Client: What is the target, and how does the starting design sit on it?

Consultant: It is a Phage-Barnase-EndoU-ColicinE5/D-RelE like nuclease 3 domain-containing protein from the Microgenomates group. All structures and outcomes here are computed, not measured.

Client: The target sequence is: MSDIKALKQQQEAFYKSIVSVYCPILTDTVYFTSEGFNHLLYKSHNRPRSINERYMKLMCLNHVVKVVKDCTVVSETRKIRKKVKGVWKDGIHYELVSEVSRGNKIRVIVEKIGTGKHKFLSIMRHDRKKKTKKRP

The starting design, a 76-residue minibinder, is: QRRLLTNDEILDRMFRMGGFAEDPDDDYWDDAYSDDDEEYYRRYDDEYEEYYAAEERNAPEETRRFYRQIHEQFAR

Folding the sequences together gives this model.
Amino acid sequence: MSDIKALKQQQEAFYKSIVSVYCPILTDTVYFTSEGFNHLLYKSHNRPRSINERYMKLMCLNHVVKVVKDCTVVSETRKIRKKVKGVWKDGIHYELVSEVSRGNKIRVIVEKIGTGKHKFLSIMRHDRKKKTKKRP
Amino acid sequence: QRRLLTNDEILDRMFRMGGFAEDPDDDYWDDAYSDDDEEYYRRYDDEYEEYYAAEERNAPEETRRFYRQIHEQFAR
């Protein structure tokens, strides 16, 4: 068994133990479903993340409860469209950012589709700005 | 040395190492397909097991040493 598979198993057990976390900045509960965990490992249905990105996601996950509980600002809100069981629905992504240790900020993305629950979607290093220069 | 890194130390090193650079635009859900198919993902993980094991073995020495530090912390 590869070392990353062992880490995945450990972190999946941790993730499943969370179930939900009350998020004061959203004034609502954020739920942790299997879709959110799978998104840590895959970019899309058929695009597995690289091993180093998996390590990054799984290690950032250690801080997810702290970020959701302690976040004092929604740094960005985005309107999105997502196809759920063959039907396109409107939704919102909320960026929750917290400094989890000196100089290290983590961003959690929470998703709400239609009238559904707030659900954990992703966690990552928060890098305020990185732009690739492009010629139109 | 046998000192275990803390979660904060692991995070800090990972954020600074080049091989763990993130793609901020790829970290959002960028696929309109949202079906949570556990059997599909389980099959993908099984098919990629040997690929990941090879990536671990072939990683640069500094990265392999860091993988060991991560796993030592979780072995407690």
């Amino acid at each position: 068994m590869s070392d990353i598979k062992a880490l995945k198993q450990q972190q999946e057990a941790f993730y499943k133990s969370i179930v939900s976390v009350y998020c004061p900045i959203l004034t609502d509960t954020v739920y942790f479903t299997s879709e959110g965990f799978n998104h840590l490992l895959y970019k899309s249905h058929n695009r597995p993340r690289s091993i180093n990105e998996r390590y990054m996601k799984l290690m950032c996950l250690n801080h997810v409860v702290k970020v959701v509980k302690d976040c004092t600002v929604v740094s960005e809100t985005r309107k999105i469209r997502k196809k759920v069981k063959g039907v396109w629905k409107d939704g919102i992504h909320y960026e929750l950012v917290s400094e989890v240790s000196r100089g290290n900020k983590i961003r959690v993305i929470v998703e709400k589709i239609g009238t559904g629950k707030h659900k954990f979607l992703s966690i990552m290093r928060h890098d305020r700005k990185k732009k690739t220069k492009k010629r139109p | 040395q046998r000192r275990l890194l803390t979660n904060d130390e692991i995070l800090d090193r990972m954020f600074r190492m080049g091989g763990f650079a993130e793609d901020p635009d790829d970290d959002y859900w960028d696929d309109a397909y949202s079906d949570d198919d556990e059997e599909y993902y389980r099959r993908y993980d099984d098919e990629y097991e040997e690929y990941y094991a090879a990536e671990e073995r072939n990683a640069p020495e500094e990265t392999r040493r860091f993988y060991r530090q991560i796993h030592e912390q979780f072995a407690r």

Consultant: Binder helices 1 and 4 cover a largely hydrophobic patch around target Tyr55, Met56 and Met59. Helix 2 reaches the target's strands, while helix 3 follows its loop from Tyr42 to Arg49 and meets its N-terminus.

Client: What about A32P+E49D? Binder Ala32 has no stable contact, and Glu49 hydrogen-bonds to target Ser2.

Consultant: The pair is predicted to be neutral and is not kept. Pro32 meets target Lys82, while Asp49 retains the Ser2 bonds, so the shorter acid apparently suffices.

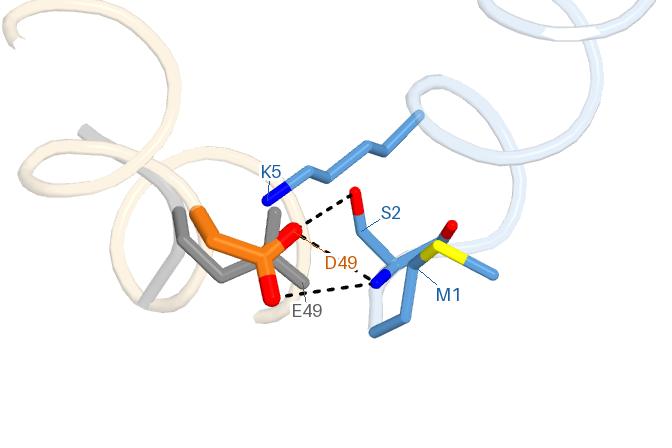
E49D near target Met1, Ser2 and Lys5, with the old side chain gray, the new one orange and target residues blue. Each close-up shows one of several predicted models, with close polar atoms joined by dashes; the text goes by what most predictions agree on, which may be fewer bonds.

Client: And I70W+F74Y? Ile70 rests on target Tyr55 and Met59, and Phe74 on Leu7, Gln10, Gln11 and Met59.

Consultant: The modelled interface deteriorates sharply, leaving no reliable pose to inspect. Extra bulk or a hydroxyl may fit poorly beside target Met59.

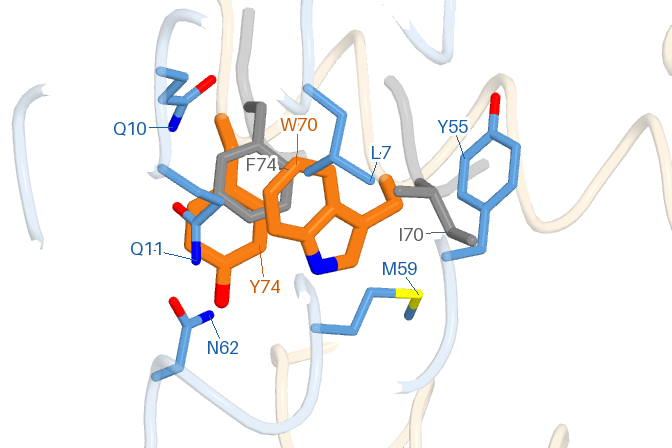
I70W and F74Y near target Leu7, Gln10, Tyr55 and Met59.

Client: D27A+F74L replaces that same phenylalanine, along with Asp27, which has no lasting partner.

Consultant: Predicted affinity is about the same, so the starting design stays. Ala27 touches target Ile109, and Leu74 keeps only Met59, suggesting that the ring's other contacts are dispensable.

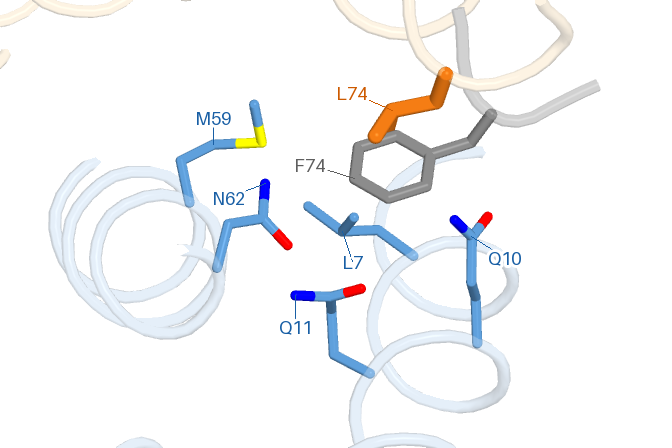
F74L near target Leu7, Gln10, Gln11 and Met59.

Client: How does D12N+Y52Q fare? Asp12 hydrogen-bonds to target Asn104. Tyr52 lies against target Ile4, Ile51 and Arg54, bonding to Arg54 and the Arg49 backbone.

Consultant: The modelled interaction gets weaker. The pose moves, Asn12 merely grazes target Arg125, and Gln52 hardly reaches the tyrosine's partners. Losing the ring's packing is a plausible cause, though Asn12 may contribute.

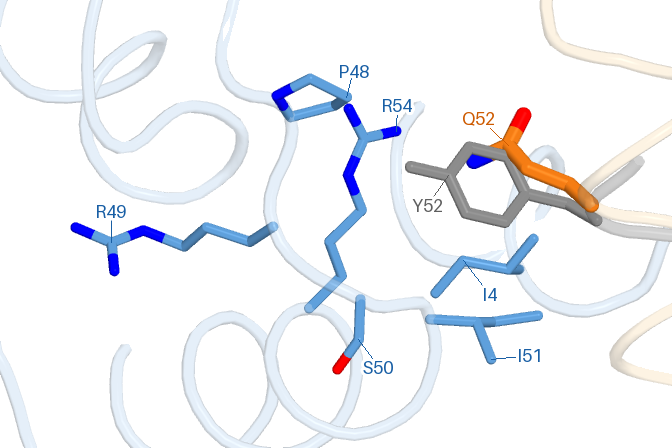
Y52Q near target Ile4, Arg49, Ile51 and Arg54.

Client: In E22R+Y40F, the original Glu22 brushes target Arg125, and Tyr40 packs against His45 and bonds to its backbone.

Consultant: The modelled interface holds level, and neither change is kept. Arg22 forms a salt bridge with target Asp127 but sits near positive Arg107, while Phe40 lets go of His45. Gains and losses may cancel.

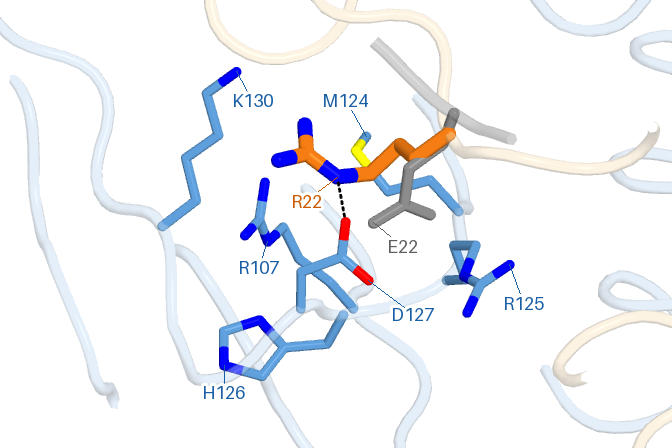
E22R near target Arg107, Met124, Arg125 and Asp127.

Client: What of M14I+W29K? Met14 contacts target Tyr55, Met56 and Met59, and Trp29 leans on His93.

Consultant: This is expected to enhance affinity, and it becomes the best design so far. Ile14 sits on target Asn52, Tyr55 and Met56, while Lys29 finds no regular partner. The binder shifts, bringing its Leu11 onto target Met59. Branched isoleucine may seat helix 1 better, but the changes arrive together.

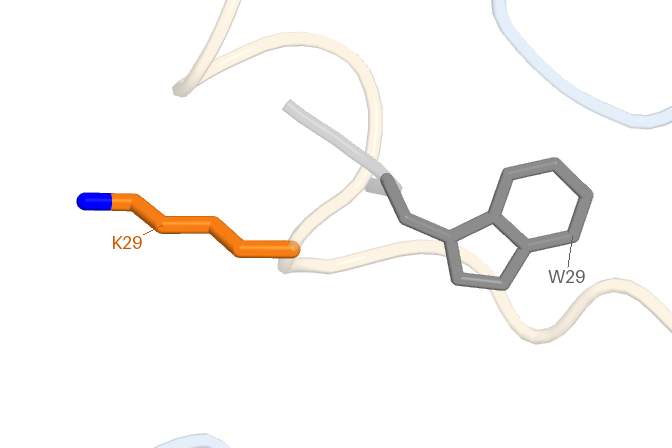
W29K, with the old binder laid onto the new pose and no target residue near enough to draw.

Client: Building on that, Y33P+Y52D? Tyr33 skims target Glu35 and Lys82, and Tyr52 holds Arg49, Ile51 and Arg54.

Consultant: The variant is predicted to be deleterious. Pro33 makes no stable contact. Asp52 gains a salt bridge with target Arg54 but loses the Arg49 backbone bond, so charge may be a poor substitute for tyrosine's reach.

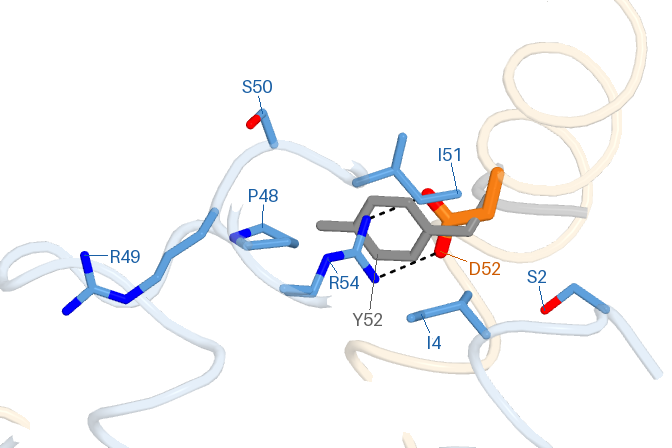
Y52D near target Ile4, Arg49, Ile51 and Arg54.

Client: And D27S+D36E? Asp27 now pairs with target Arg49 but lies near negative Glu53. Asp36 has no consistent contact.

Consultant: The modelled interface improves, making this the best design so far. Neither new residue has a steady partner, though binder Tyr28 gains a hydrogen bond to target Arg78. Relief of repulsion from Glu53 might help, but the contacts give no clear explanation.

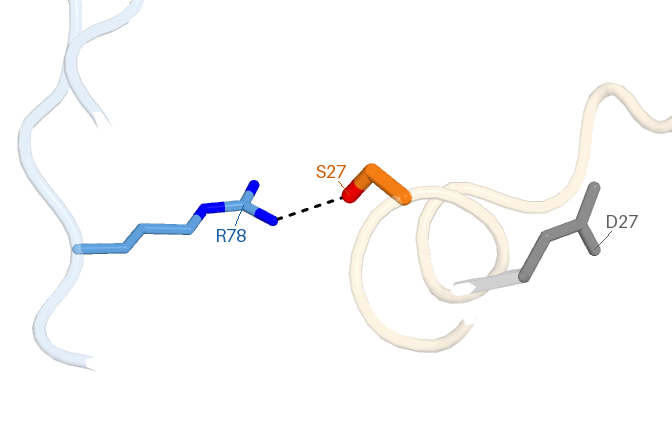
D27S near target Arg78, with the old binder laid onto the new pose.

Client: What happens with I14M+E62A? Ile14 sits on target Asn52, Tyr55 and Met56, while Glu62 is free of the target.

Consultant: That is expected to reduce affinity. Met14 trades target Asn52 for Met59, the pose moves, and binder Asn7 and Asp8 lose hydrogen bonds. Ala62 makes no contact, so methionine is the likelier cause.

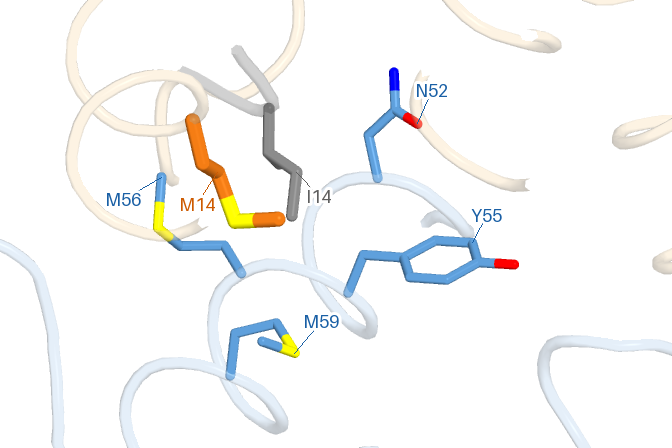
I14M near target Asn52, Tyr55, Met56 and Met59.

Client: I14M+Y52D replaces that isoleucine together with the tyrosine holding target Arg49, Ile51 and Arg54.

Consultant: The modelled interaction weakens. Asp52 pairs with target Arg54 but leaves Ile51, and with Met14 the same helix 1 hydrogen bonds disappear. Either change could be responsible.

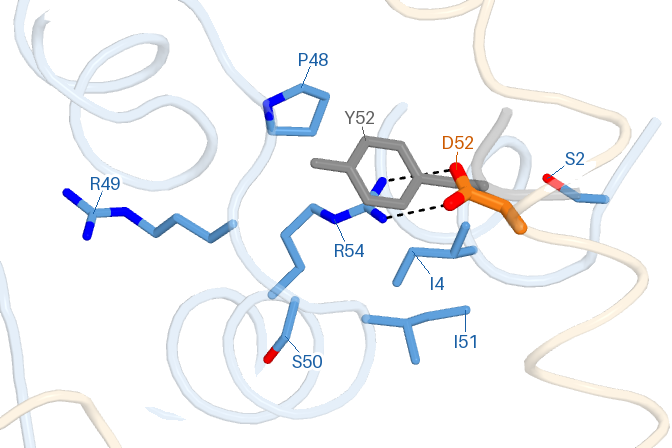
Y52D near target Ile4, Arg49, Ile51 and Arg54.

Client: Then Y52D+F74Y? Tyr52 has those same partners, and Phe74 now touches only target Met59.

Consultant: Predicted affinity falls steeply. Asp52 again bridges to target Arg54, and Tyr74 adds a hydrogen bond to Asn62, yet the binder shifts and its Asn7 and Asp8 lose bonds. New polar contacts apparently cannot offset the disturbance.

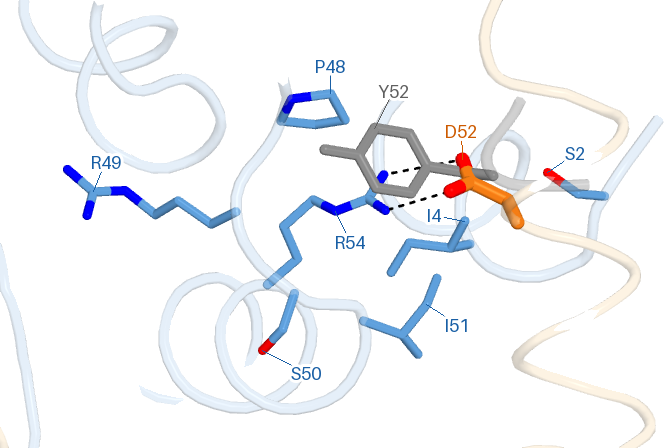
Y52D near target Ile4, Arg49, Ile51 and Arg54.

Client: How about E49D+H71A? Glu49 forms salt bridges with target Lys5 and Lys8. His71 bonds to target Asp3 and touches Ala6.

Consultant: The pair is predicted to be beneficial and carries forward as the best design so far. Asp49 keeps both bridges, Ala71 still touches Asp3, and binder Glu56 gains packing on target Ile4 and Ile51. A smaller residue at 71 may let that region settle, though neither change is tested alone.

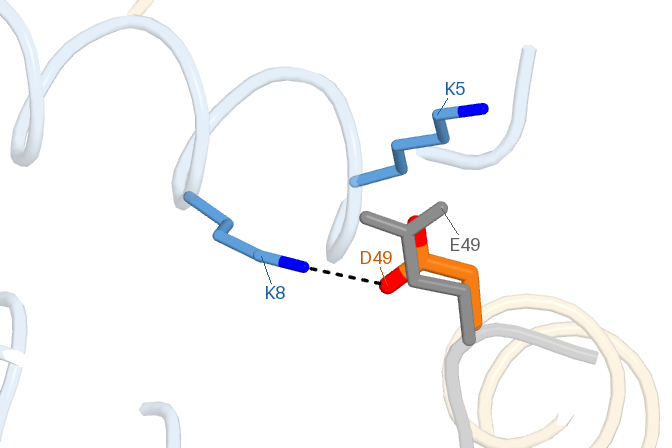
E49D near target Lys5 and Lys8.

Client: And R42K+Y67R? Arg42 just brushes target Asn38, while Tyr67 bonds to Asn52 and rests on Tyr55.

Consultant: The modelled interaction gets much weaker. Lys42 has no stable contact. Arg67 keeps both partners, but the pose moves and binder Asn7 loses its hydrogen bonds. An aromatic ring may brace target Tyr55 better than a flexible, charged chain.

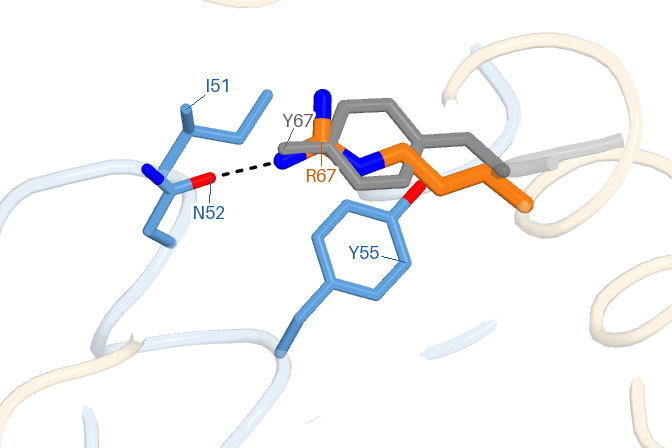
Y67R near target Ile51, Asn52 and Tyr55.

Client: What about A32P+Y52D? Ala32 grazes target Ser44 and His45, and Tyr52 packs on Arg49, Ile51 and Arg54.

Consultant: A large drop in affinity is predicted. Pro32 scarcely meets target His45, Asp52 bridges to Arg54 without the Arg49 bond, and the binder shifts. Since Pro32 appears in an earlier neutral variant, suspicion falls mainly on losing the tyrosine.

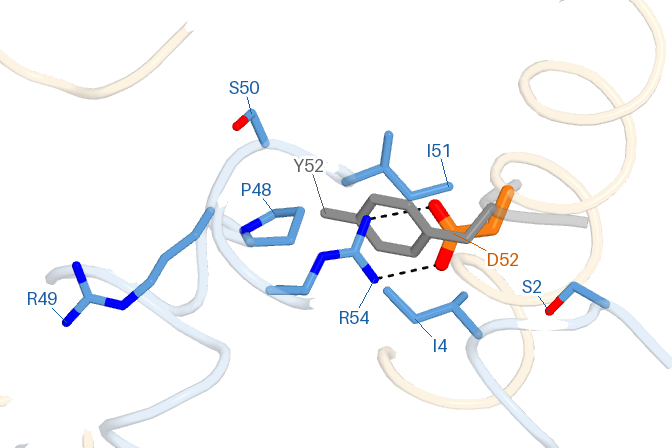
Y52D near target Ile4, Arg49, Ile51 and Arg54.

Client: With E22D+K29Y, the outgoing Glu22 has no steady partner, and Lys29 lies against the like-charged target Arg78.

Consultant: The prediction is neutral, so the best design so far stands. Asp22 remains unengaged, while Tyr29 removes the like-charge pairing and packs on target Arg78, His93 and Ile109. The contacts do not explain why this brings no gain.

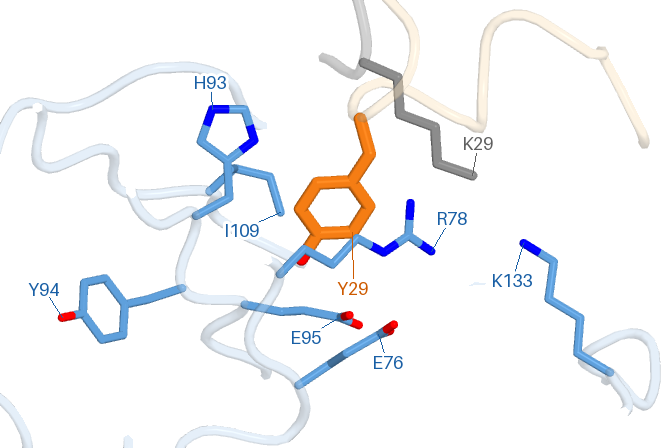
K29Y near target Arg78, His93, Glu95 and Ile109.

Client: And I14M+E55A? Ile14 packs on target Asn52, Tyr55 and Met56, with a backbone bond to Asn52. Glu55 touches target Ile51.

Consultant: The modelled interface deteriorates. Ala55 keeps its contact, but Met14 leaves Asn52, and binder Asn7 and Asp8 again lose hydrogen bonds. That recurring pattern suggests methionine seats helix 1 less well.

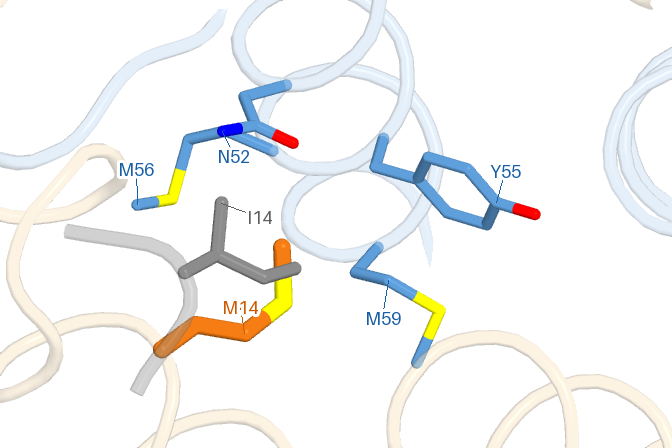
I14M near target Asn52, Tyr55, Met56 and Met59.

Client: Which design comes out best overall?

Consultant: The one carrying M14I+D27S+W29K+D36E+E49D+H71A. Its interface is confidently modelled, and it is predicted to bind far better than the starting design.

Its sequence is: QRRLLTNDEILDRIFRMGGFAEDPDDSYKDDAYSDEDEEYYRRYDDEYDEYYAAEERNAPEETRRFYRQIAEQFAR

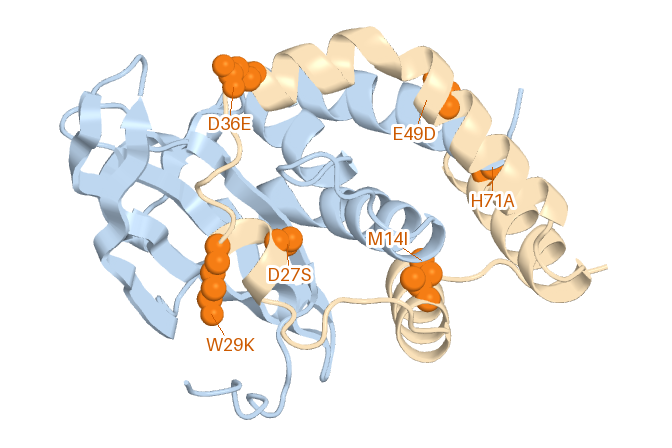
The final complex, with the target pale blue, the binder pale orange and side chains that differ from the start as orange spheres.

Client: So what does this target want from a binder?

Consultant: The predictions favor hydrophobic cover for target Tyr55, Met56 and Met59, supplied by binder Leu11, Ile14, Tyr67, Ile70 and a nonpolar residue at 74, either phenylalanine or leucine. Beside that patch, binder Asn7 and Asp8 provide hydrogen bonds to target Asn62, His63 and Ser101, and these bonds often break in variants predicted to be weaker.

On helix 3, they favor tyrosine at 52 against target Arg49, Ile51 and Arg54, and acids at 45 and 49 facing the target's N-terminal lysines. Small residues suit binder positions 27 and 71, while 22 and 29 appear tolerant.

Because the changes come in pairs, individual effects remain inferences. Still, the predictions argue against methionine at 14, aspartate or glutamine at 52, arginine at 67, tryptophan at 70 and tyrosine at 74. They favor preserving the packing and the seating of helix 1 over gaining an isolated salt bridge.